Mutating a minibinder against an MmgE/PrpD family protein

The target was an MmgE/PrpD family protein from a Deltaproteobacteria bacterium.

Target sequence: MPDVLHVPPHTEGLTEDQVGDIGLMGLCAFAAGDNVMTGLCARALNPNITTSQRDWARVMLLAALDHLRSSPPPAPTITAKITARGPRSTVPNNAGAVDATVYVDGRHVGDCTLLPRQYDGRLDVWGELDHWADDSLRTALDAGTLSADDVVEAVIAADR

Starting binder sequence: SWREALRRILREIGEKLLELSGGTVREQYYALRRLIERRLSEVDDEEEAEAIRRELREILAEAAESGDGDFADVFYIFIRD

Predicted complex (target, then binder):
């Protein structure tokens, strides 16, 4: 019966940044169900295989990480949190009105109020931009870093 | 104090992964990298920020090395209240 010792990950030969990147990549690959990438990350750190086997996995992973770093950044993540509804909202005479805070990659960019459309009740923007978005959110929208559609979808997801 | 910040970062990583469920490895990698760097930049004490960064590397490396079988166990130990 093989005697397998429980030892920490084998990080010798990697910089601290490379260890962190491989660890983060492994977590993301596991969450995404990418078994090939999950296995490569595990092999690159495995203390119970040969140096040659680890080095092969490391070459593949570091090339993949270099490719990711040289690619255009992915689209930012837009989220929202509901702060008030109906009578407690900025538009108290509309029972379906929703006040929300909007975030880009976790940073608060501004606040908005959305109203339900009359014909189907779906939350949407209304009137001119300054009617539904505060100054800070308008600045982000004018800069093109997010769209009104992104805001609407984020608020609808949070309202659910 | 810095251990509490580390636990919060681990909790936020888990929450972000759930939010991005079904996303690509690339999408999740960039989202989490941005989250981690932002939280570390908010730590005033550089020695505490470095301690958090070092411990986070160790946790992620240990989870990644364990593969599918032990991944959740390692991660849950550090996000438990």
């Amino acid at each position: 019966m093989p005697d397998v010792l429980h030892v920490p990950p084998h990080t010798e030969g990697l910089t601290e940044d490379q260890v962190g990147d491989i660890g983060l990549m492994g977590l993301c690959a596991f969450a995404a169900g990418d078994n090939v990438m999950t296995g490569l990350c595990a092999r690159a750190l495995n203390p119970n295989i040969t140096t040659s086997q680890r080095d092969w996995a490391r070459v593949m992973l570091l090339a993949a990480l270099d490719h990711l770093r040289s690619s255009p950044p992915p689209a930012p993540t837009i989220t929202a949190k509901i702060t008030a509804r109906g009578p407690r909202s900025t538009v108290p005479n509309n029972a379906g009105a929703v006040d929300a805070t909007v975030y880009v990659d976790g940073r608060h960019v501004g606040d908005c109020t959305l109203l339900p459309r009359q014909y189907d009740g779906r939350l949407d923007v209304w009137g001119e931009l300054d009617h539904w978005a505060d100054d800070s959110l308008r600045t982000a929208l004018d800069a093109g870093t997010l769209s009104a559609d992104d805001v609407v979808e984020a608020v609808i997801a949070a309202d659910r | 104090s810095w251990r509490e910040a580390l636990r919060r970062i681990l909790r936020e990583i888990g929450e972000k992964l759930l939010e991005l469920s079904g996303g690509t490895v690339r999408e999740q990698y960039y989202a989490l990298r941005r989250l981690i760097e932002r939280r570390l930049s908010e730590v005033d004490d550089e020695e505490e920020a470095e301690a958090i960064r070092r411990e986070l590397r160790e946790i992620l490396a240990e989870a990644a090395e364990s593969g599918d079988g032990d991944f959740a166990d390692v991660f849950y130990i550090f996000i438990r209240d």

Nothing was measured in a laboratory: every structure and outcome here was a computed prediction.

The first candidate combined V25A, R26H and A31V, and the predicted effect on binding was favorable. All three lay in binder helix 2. Val25 had touched target Met25, Cys28 and Ala29, while the smaller alanine kept only Ala29. His26 preserved arginine's packing against target Leu68, reached Pro73 and hydrogen-bonded to the Ser71 backbone. Val31 grazed target Thr145. The compact histidine ring may have suited the target's loop, but no mutation was tested alone. This candidate became the reference, the design on which further mutations were made and judged.

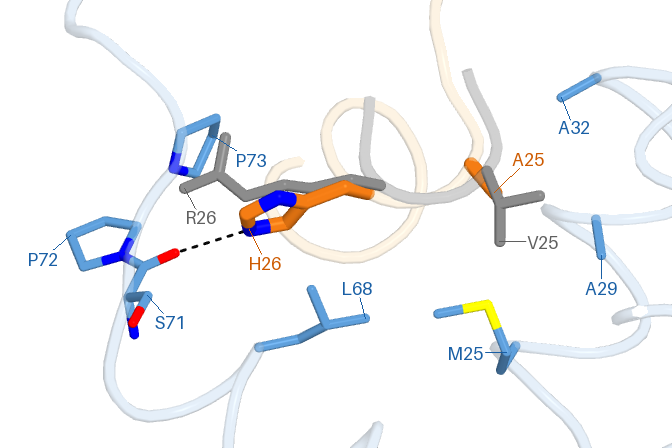
V25A and R26H near target Met25, Ala29, Leu68, Ser71 and Pro73, with old side chains gray, new ones orange and target residues blue. These views use one predicted model apiece and draw its polar contacts as dashes; a bond that most other predictions lack is treated as absent in the text.

The binder with E65A and I77E was predicted to outbind the reference. In helix 3, Ala65 retained glutamate's contacts with target Pro9 and Leu45 but gave up Pro47. In helix 4, Glu77 brushed target His6, where isoleucine had made no lasting contact. Removing a charge from a nonpolar patch plausibly helped, though either mutation could have contributed. Both were carried forward.

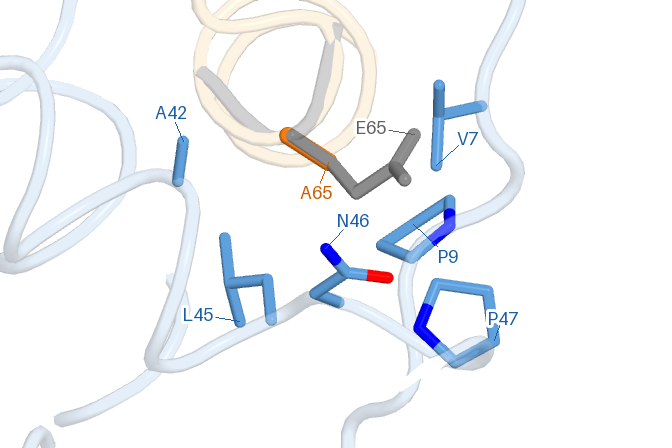
E65A beside target Pro9, Leu45 and Pro47.

The calculations estimated that S66Q with A72Y left binding about unchanged. Ser66, in binder helix 3, had only skimmed target His6 and Val7; the longer glutamine packed against both and hydrogen-bonded to the Val7 backbone. Tyr72, in helix 4, reached target Phe30. The loss of a hydrogen bond from binder Glu62 to target His6 may have offset these gains. The reference stood.

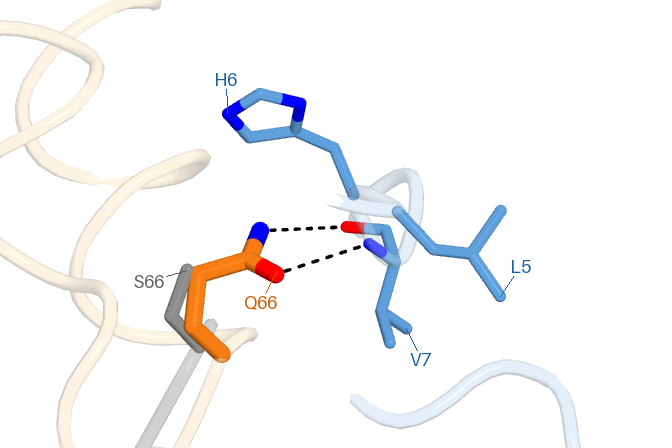
S66Q beside target Leu5, His6 and Val7.

There was reason to expect that A61G with S66Q would weaken binding. Gln66 again bonded to the target's Val7 backbone. Ala61, in binder helix 3, had rested against target Pro9, which glycine scarcely reached. Hydrogen bonds from binder Arg34 and Glu62 also disappeared. Glycine removes a methyl group and makes helices more flexible, so it was the likelier cause. Neither mutation was kept.

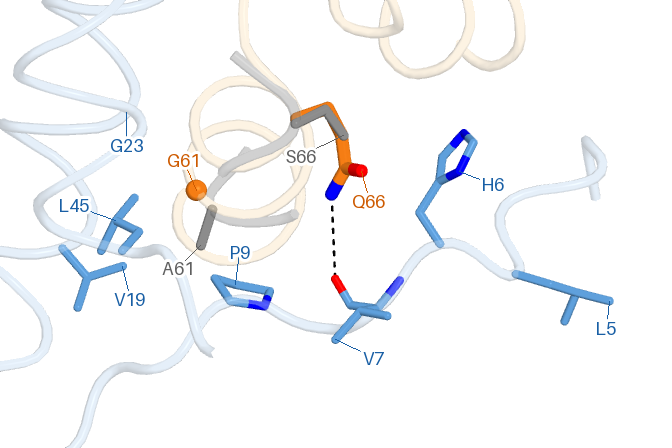
A61G and S66Q with target His6, Val7, Pro9, Val19, Gly23 and Leu45.

For E19S with Y29F, the computed effect on binding was essentially nil. In helix 1, Ser19 lost glutamate's contacts with target Arg107. In helix 2, Phe29 lacked the hydroxyl for tyrosine's hydrogen bond to target Asp21, but its ring still lay against Leu24, Met25 and Leu65. This suggested that the ring's packing mattered more than the hydrogen bond. The reference was retained.

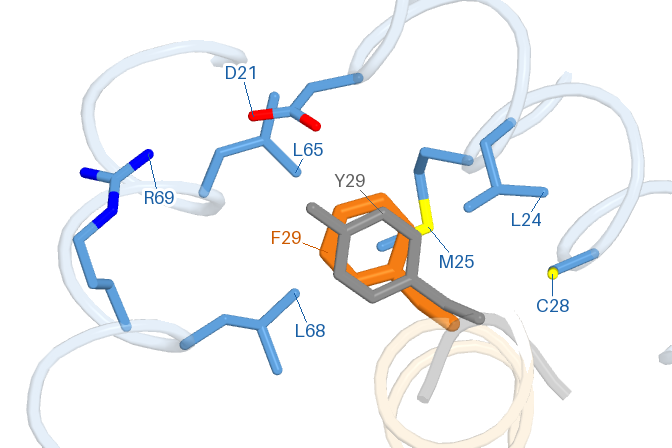
Y29F among target Asp21, Leu24, Met25, Leu65 and Leu68.

The binder with Y29L, R34I and A61D was predicted to fall far short of the reference. It could not be placed reliably on the target, so its contacts were unknown. The mutations removed the binder's Tyr29 ring, removed the arginine that had bonded to the target's Gly144 backbone, and put a charge where Ala61 had met target Pro9. Losing the ring or burying an aspartate could each have been costly. The candidate was discarded.

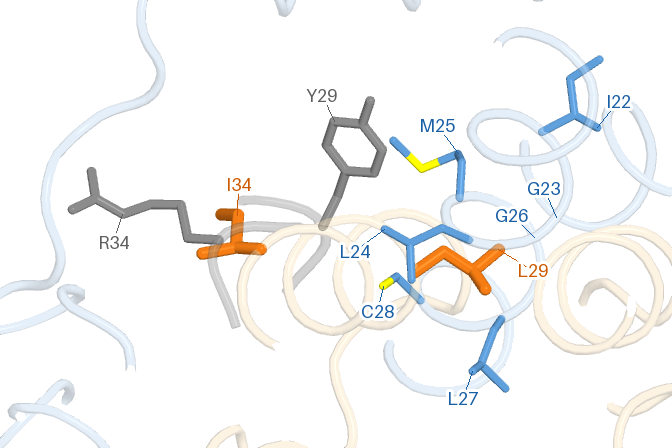
Y29L and R34I, laid onto the earlier design's pose, with target residues Ile22 through Cys28.

Modelling indicated that G23S, A61G and V74A together diminished binding. Ser23, in a binder loop, grazed target Ala32 as glycine had, and Ala74, in helix 4, lost a faint contact with target His6. Gly61 again made only glancing contacts around target Pro9. Two unfavorable candidates now shared A61G, strengthening the inference that alanine's methyl group was useful. The reference stayed.

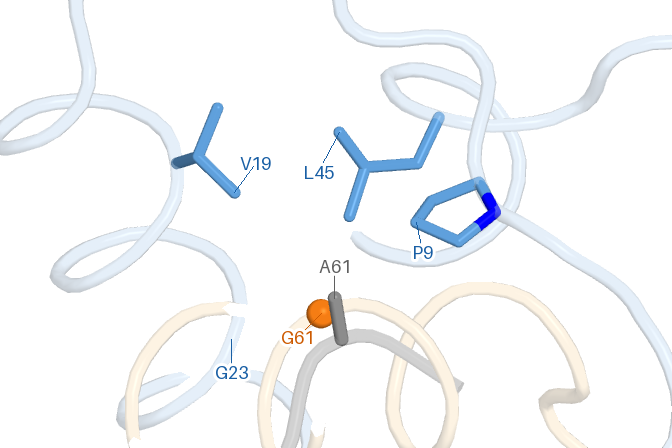
A61G facing target Pro9, Val19, Gly23 and Leu45.

With Y30G, R34F and R57H, binding was expected to be neither stronger nor weaker. In binder helix 2, Gly30 lost most of tyrosine's contact with target Pro73, and Phe34 lost the bond to target Gly144. In helix 3, Arg57 had formed salt bridges with target Glu16 and Asp17; histidine instead bonded to the Glu16 backbone and stayed against Gly20. The salt bridges therefore seemed replaceable, at least in this combination. Nothing was carried forward.

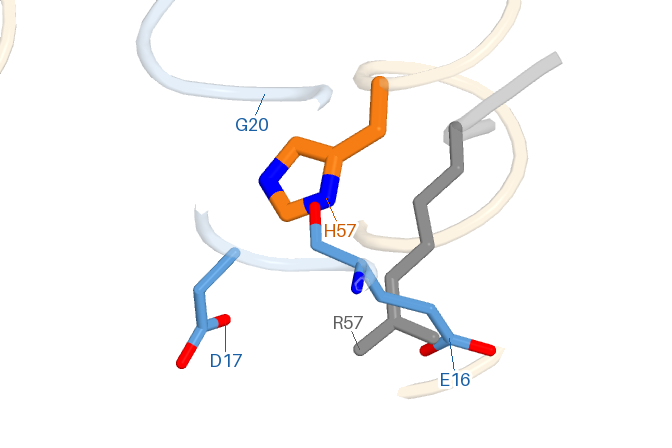
R57H near target Glu16, Asp17 and Gly20.

The predicted effect of E19V with D70H on binding was neutral. Val19 lost the contacts with target Arg107, as serine had, again suggesting that they were dispensable. His70, in helix 4, lost a marginal contact with target Val4, which binder Val74 and Glu77 now touched. The reference did not change.

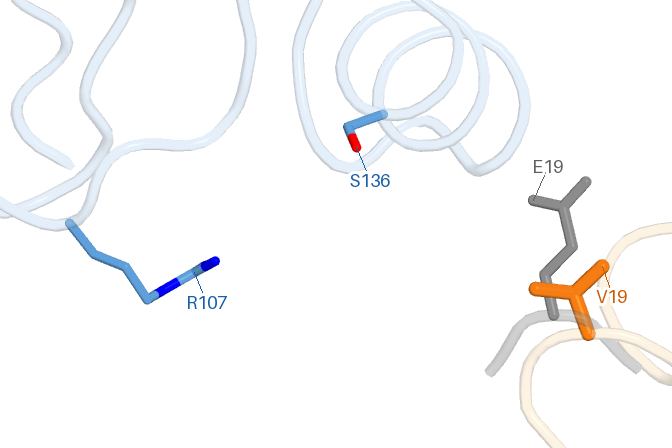
E19V with target Arg107 and Ser136.

The binder with L20F and A64L was computed to underperform the reference. Phe20, in helix 1, lost a slight contact with target Arg107. Ala64, in helix 3, had sat against target Gly23, whereas leucine reached Ile22, Gly26, Cys41 and Ala42. A glycine on a helix surface lets a partner approach closely, so the added bulk may have disturbed a snug fit despite touching more residues. The pair was dropped.

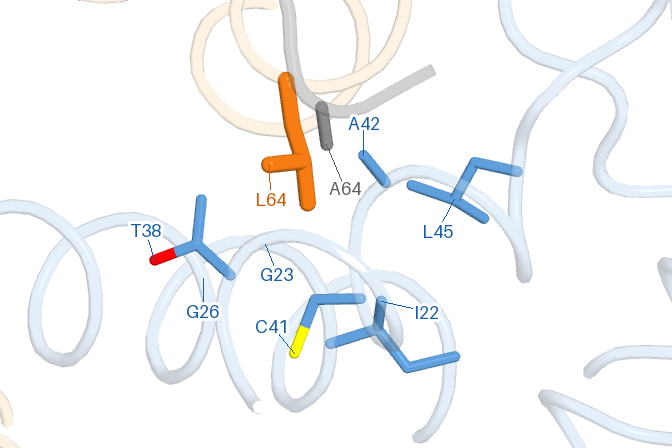
A64L among target Ile22, Gly23, Gly26, Cys41 and Ala42.

The calculations estimated that R39K with G69L made little difference to binding. Lys39, in helix 2, lost arginine's fleeting contact with target Asp142, while Leu69, in a binder loop, just reached target Phe30. Both positions appeared peripheral. Binder Arg57 also lost its salt bridge to target Asp17 without evident cost. The reference remained.

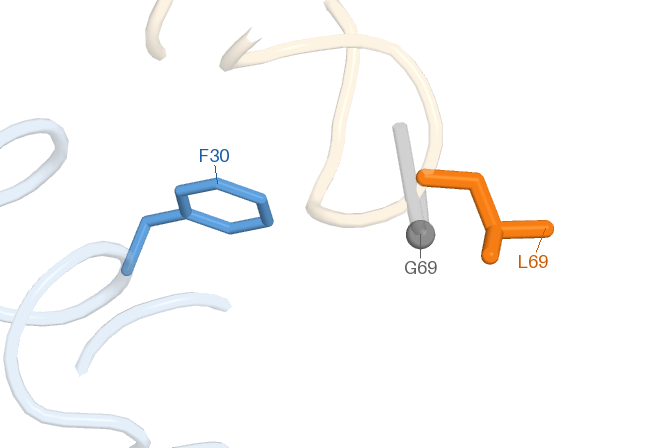
G69L near target Phe30.

There was reason to expect that I13Y with E77K would make binding much weaker. Tyr13, in helix 1, pressed against target Leu27, which isoleucine had only grazed. Meanwhile binder Leu17 lost its contact with that leucine, and binder Ile36 lost target Leu24. Lys77 no longer reached target His6, and binder Glu62 lost its hydrogen bond there. The large ring may have disrupted neighboring nonpolar packing, although the charge reversal could also have hurt. Both mutations were rejected.

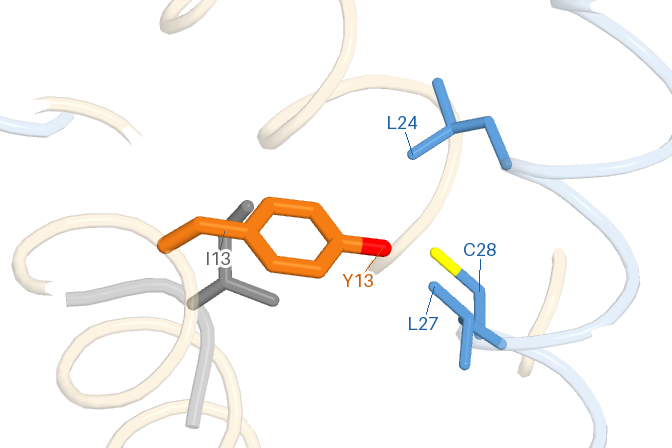
I13Y beside target Leu24, Leu27 and Cys28.

For H26D with E77L, the modelled effect on binding was negligible. Asp26 kept target Leu68 but lost Pro73, and Leu77 made no stable contact. Neither histidine at binder position 26 nor glutamate at 77 thus appeared essential, although each had arrived in a favorable candidate. The reference was kept.

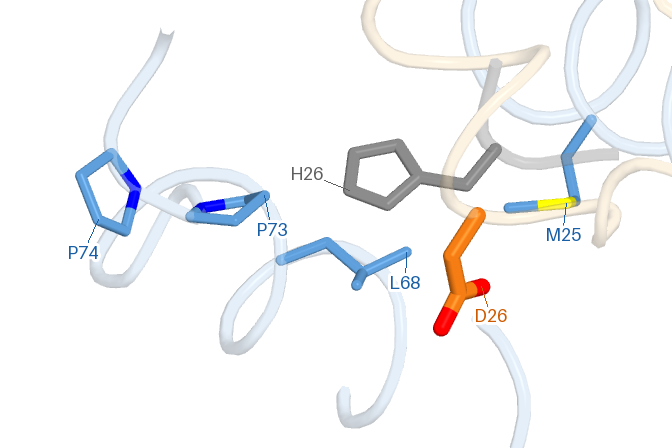
H26D near target Met25, Leu68 and Pro73.

The binder with S66Q and D73E was predicted to bind more strongly than the reference. Gln66 replaced serine's light touch with packing against target Val7 and a hydrogen bond to its backbone. Position 73, in binder helix 4, had no persistent target contact before or after. Unlike the earlier S66Q candidates, this one showed no loss between binder Glu62 and target His6, which may have mattered, but the contacts did not establish what D73E contributed. This candidate became the reference.

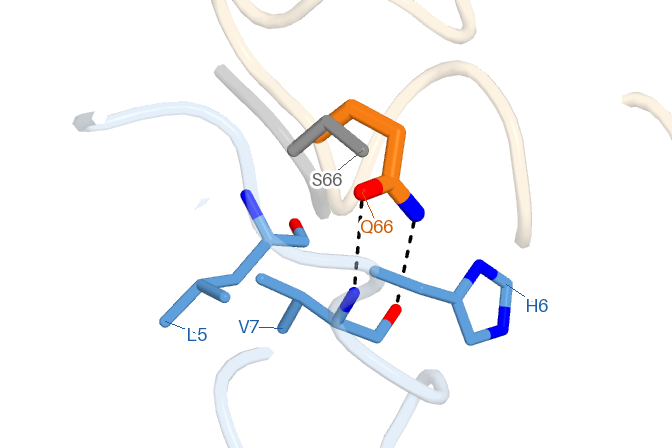
S66Q alongside target Leu5, His6 and Val7.

Modelling indicated that R57Q with F71S reduced binding. Gln57 exchanged the salt bridges to target Glu16 and Asp17 for a bond to the Glu16 backbone, but histidine had made a similar exchange without a net penalty. Binder Phe71, in helix 4, had no consistent target contact in the reference, and neither did serine. The contacts left the result unexplained, though losing the ring might have loosened the binder's own core. The mutations were not kept.

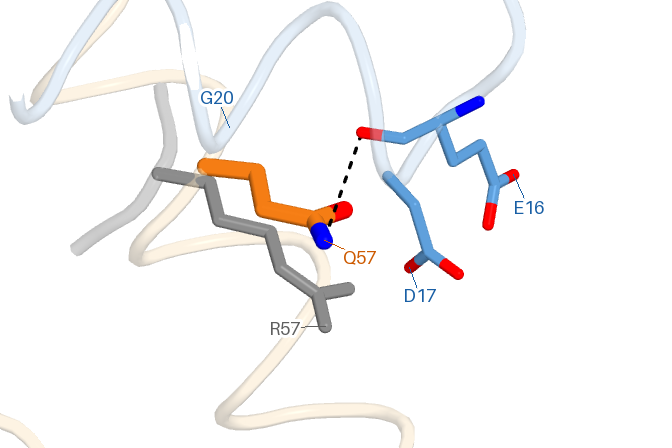
R57Q near target Glu16, Asp17 and Gly20.

The best design overall carried V25A, R26H, A31V, E65A, S66Q, D73E and I77E. It was predicted to be far better than the starting binder, and its interface was modelled with confidence.

Final binder sequence: SWREALRRILREIGEKLLELSGGTAHEQYYVLRRLIERRLSEVDDEEEAEAIRRELREILAEAAAQGDGDFAEVFYEFIRD

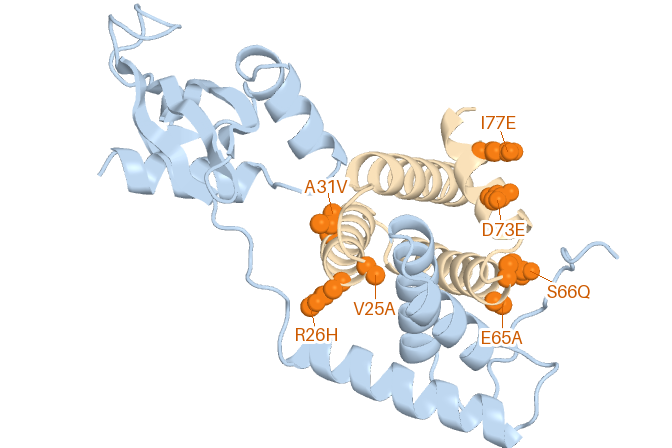
The final complex, with the target pale blue, the binder pale orange and side chains that differ from the start as orange spheres.

Taken together, the predictions favored a binder that covered the target helix around Leu24, Leu27 and Cys28 with nonpolar side chains, supplied here by Leu17, Tyr29, Leu32, Ile36, Leu60 and Phe75. Either tyrosine or phenylalanine served at position 29. Along binder helix 3, they favored alanines at 61, 64 and 65, close against target Pro9, Gly23 and Leu45. Polar contacts flanked this patch: binder Arg57 met target Glu16 and Asp17, with histidine tolerated, and binder Gln66, favored in company with Glu73, bonded to the target's Val7 backbone.

The changes to avoid were all inferred from combined mutations. The predictions went against candidates with glycine at binder position 61, leucine at 64, or Gln57 with Ser71. They went most strongly against Tyr13 with Lys77, and against Leu29 with Ile34 and Asp61.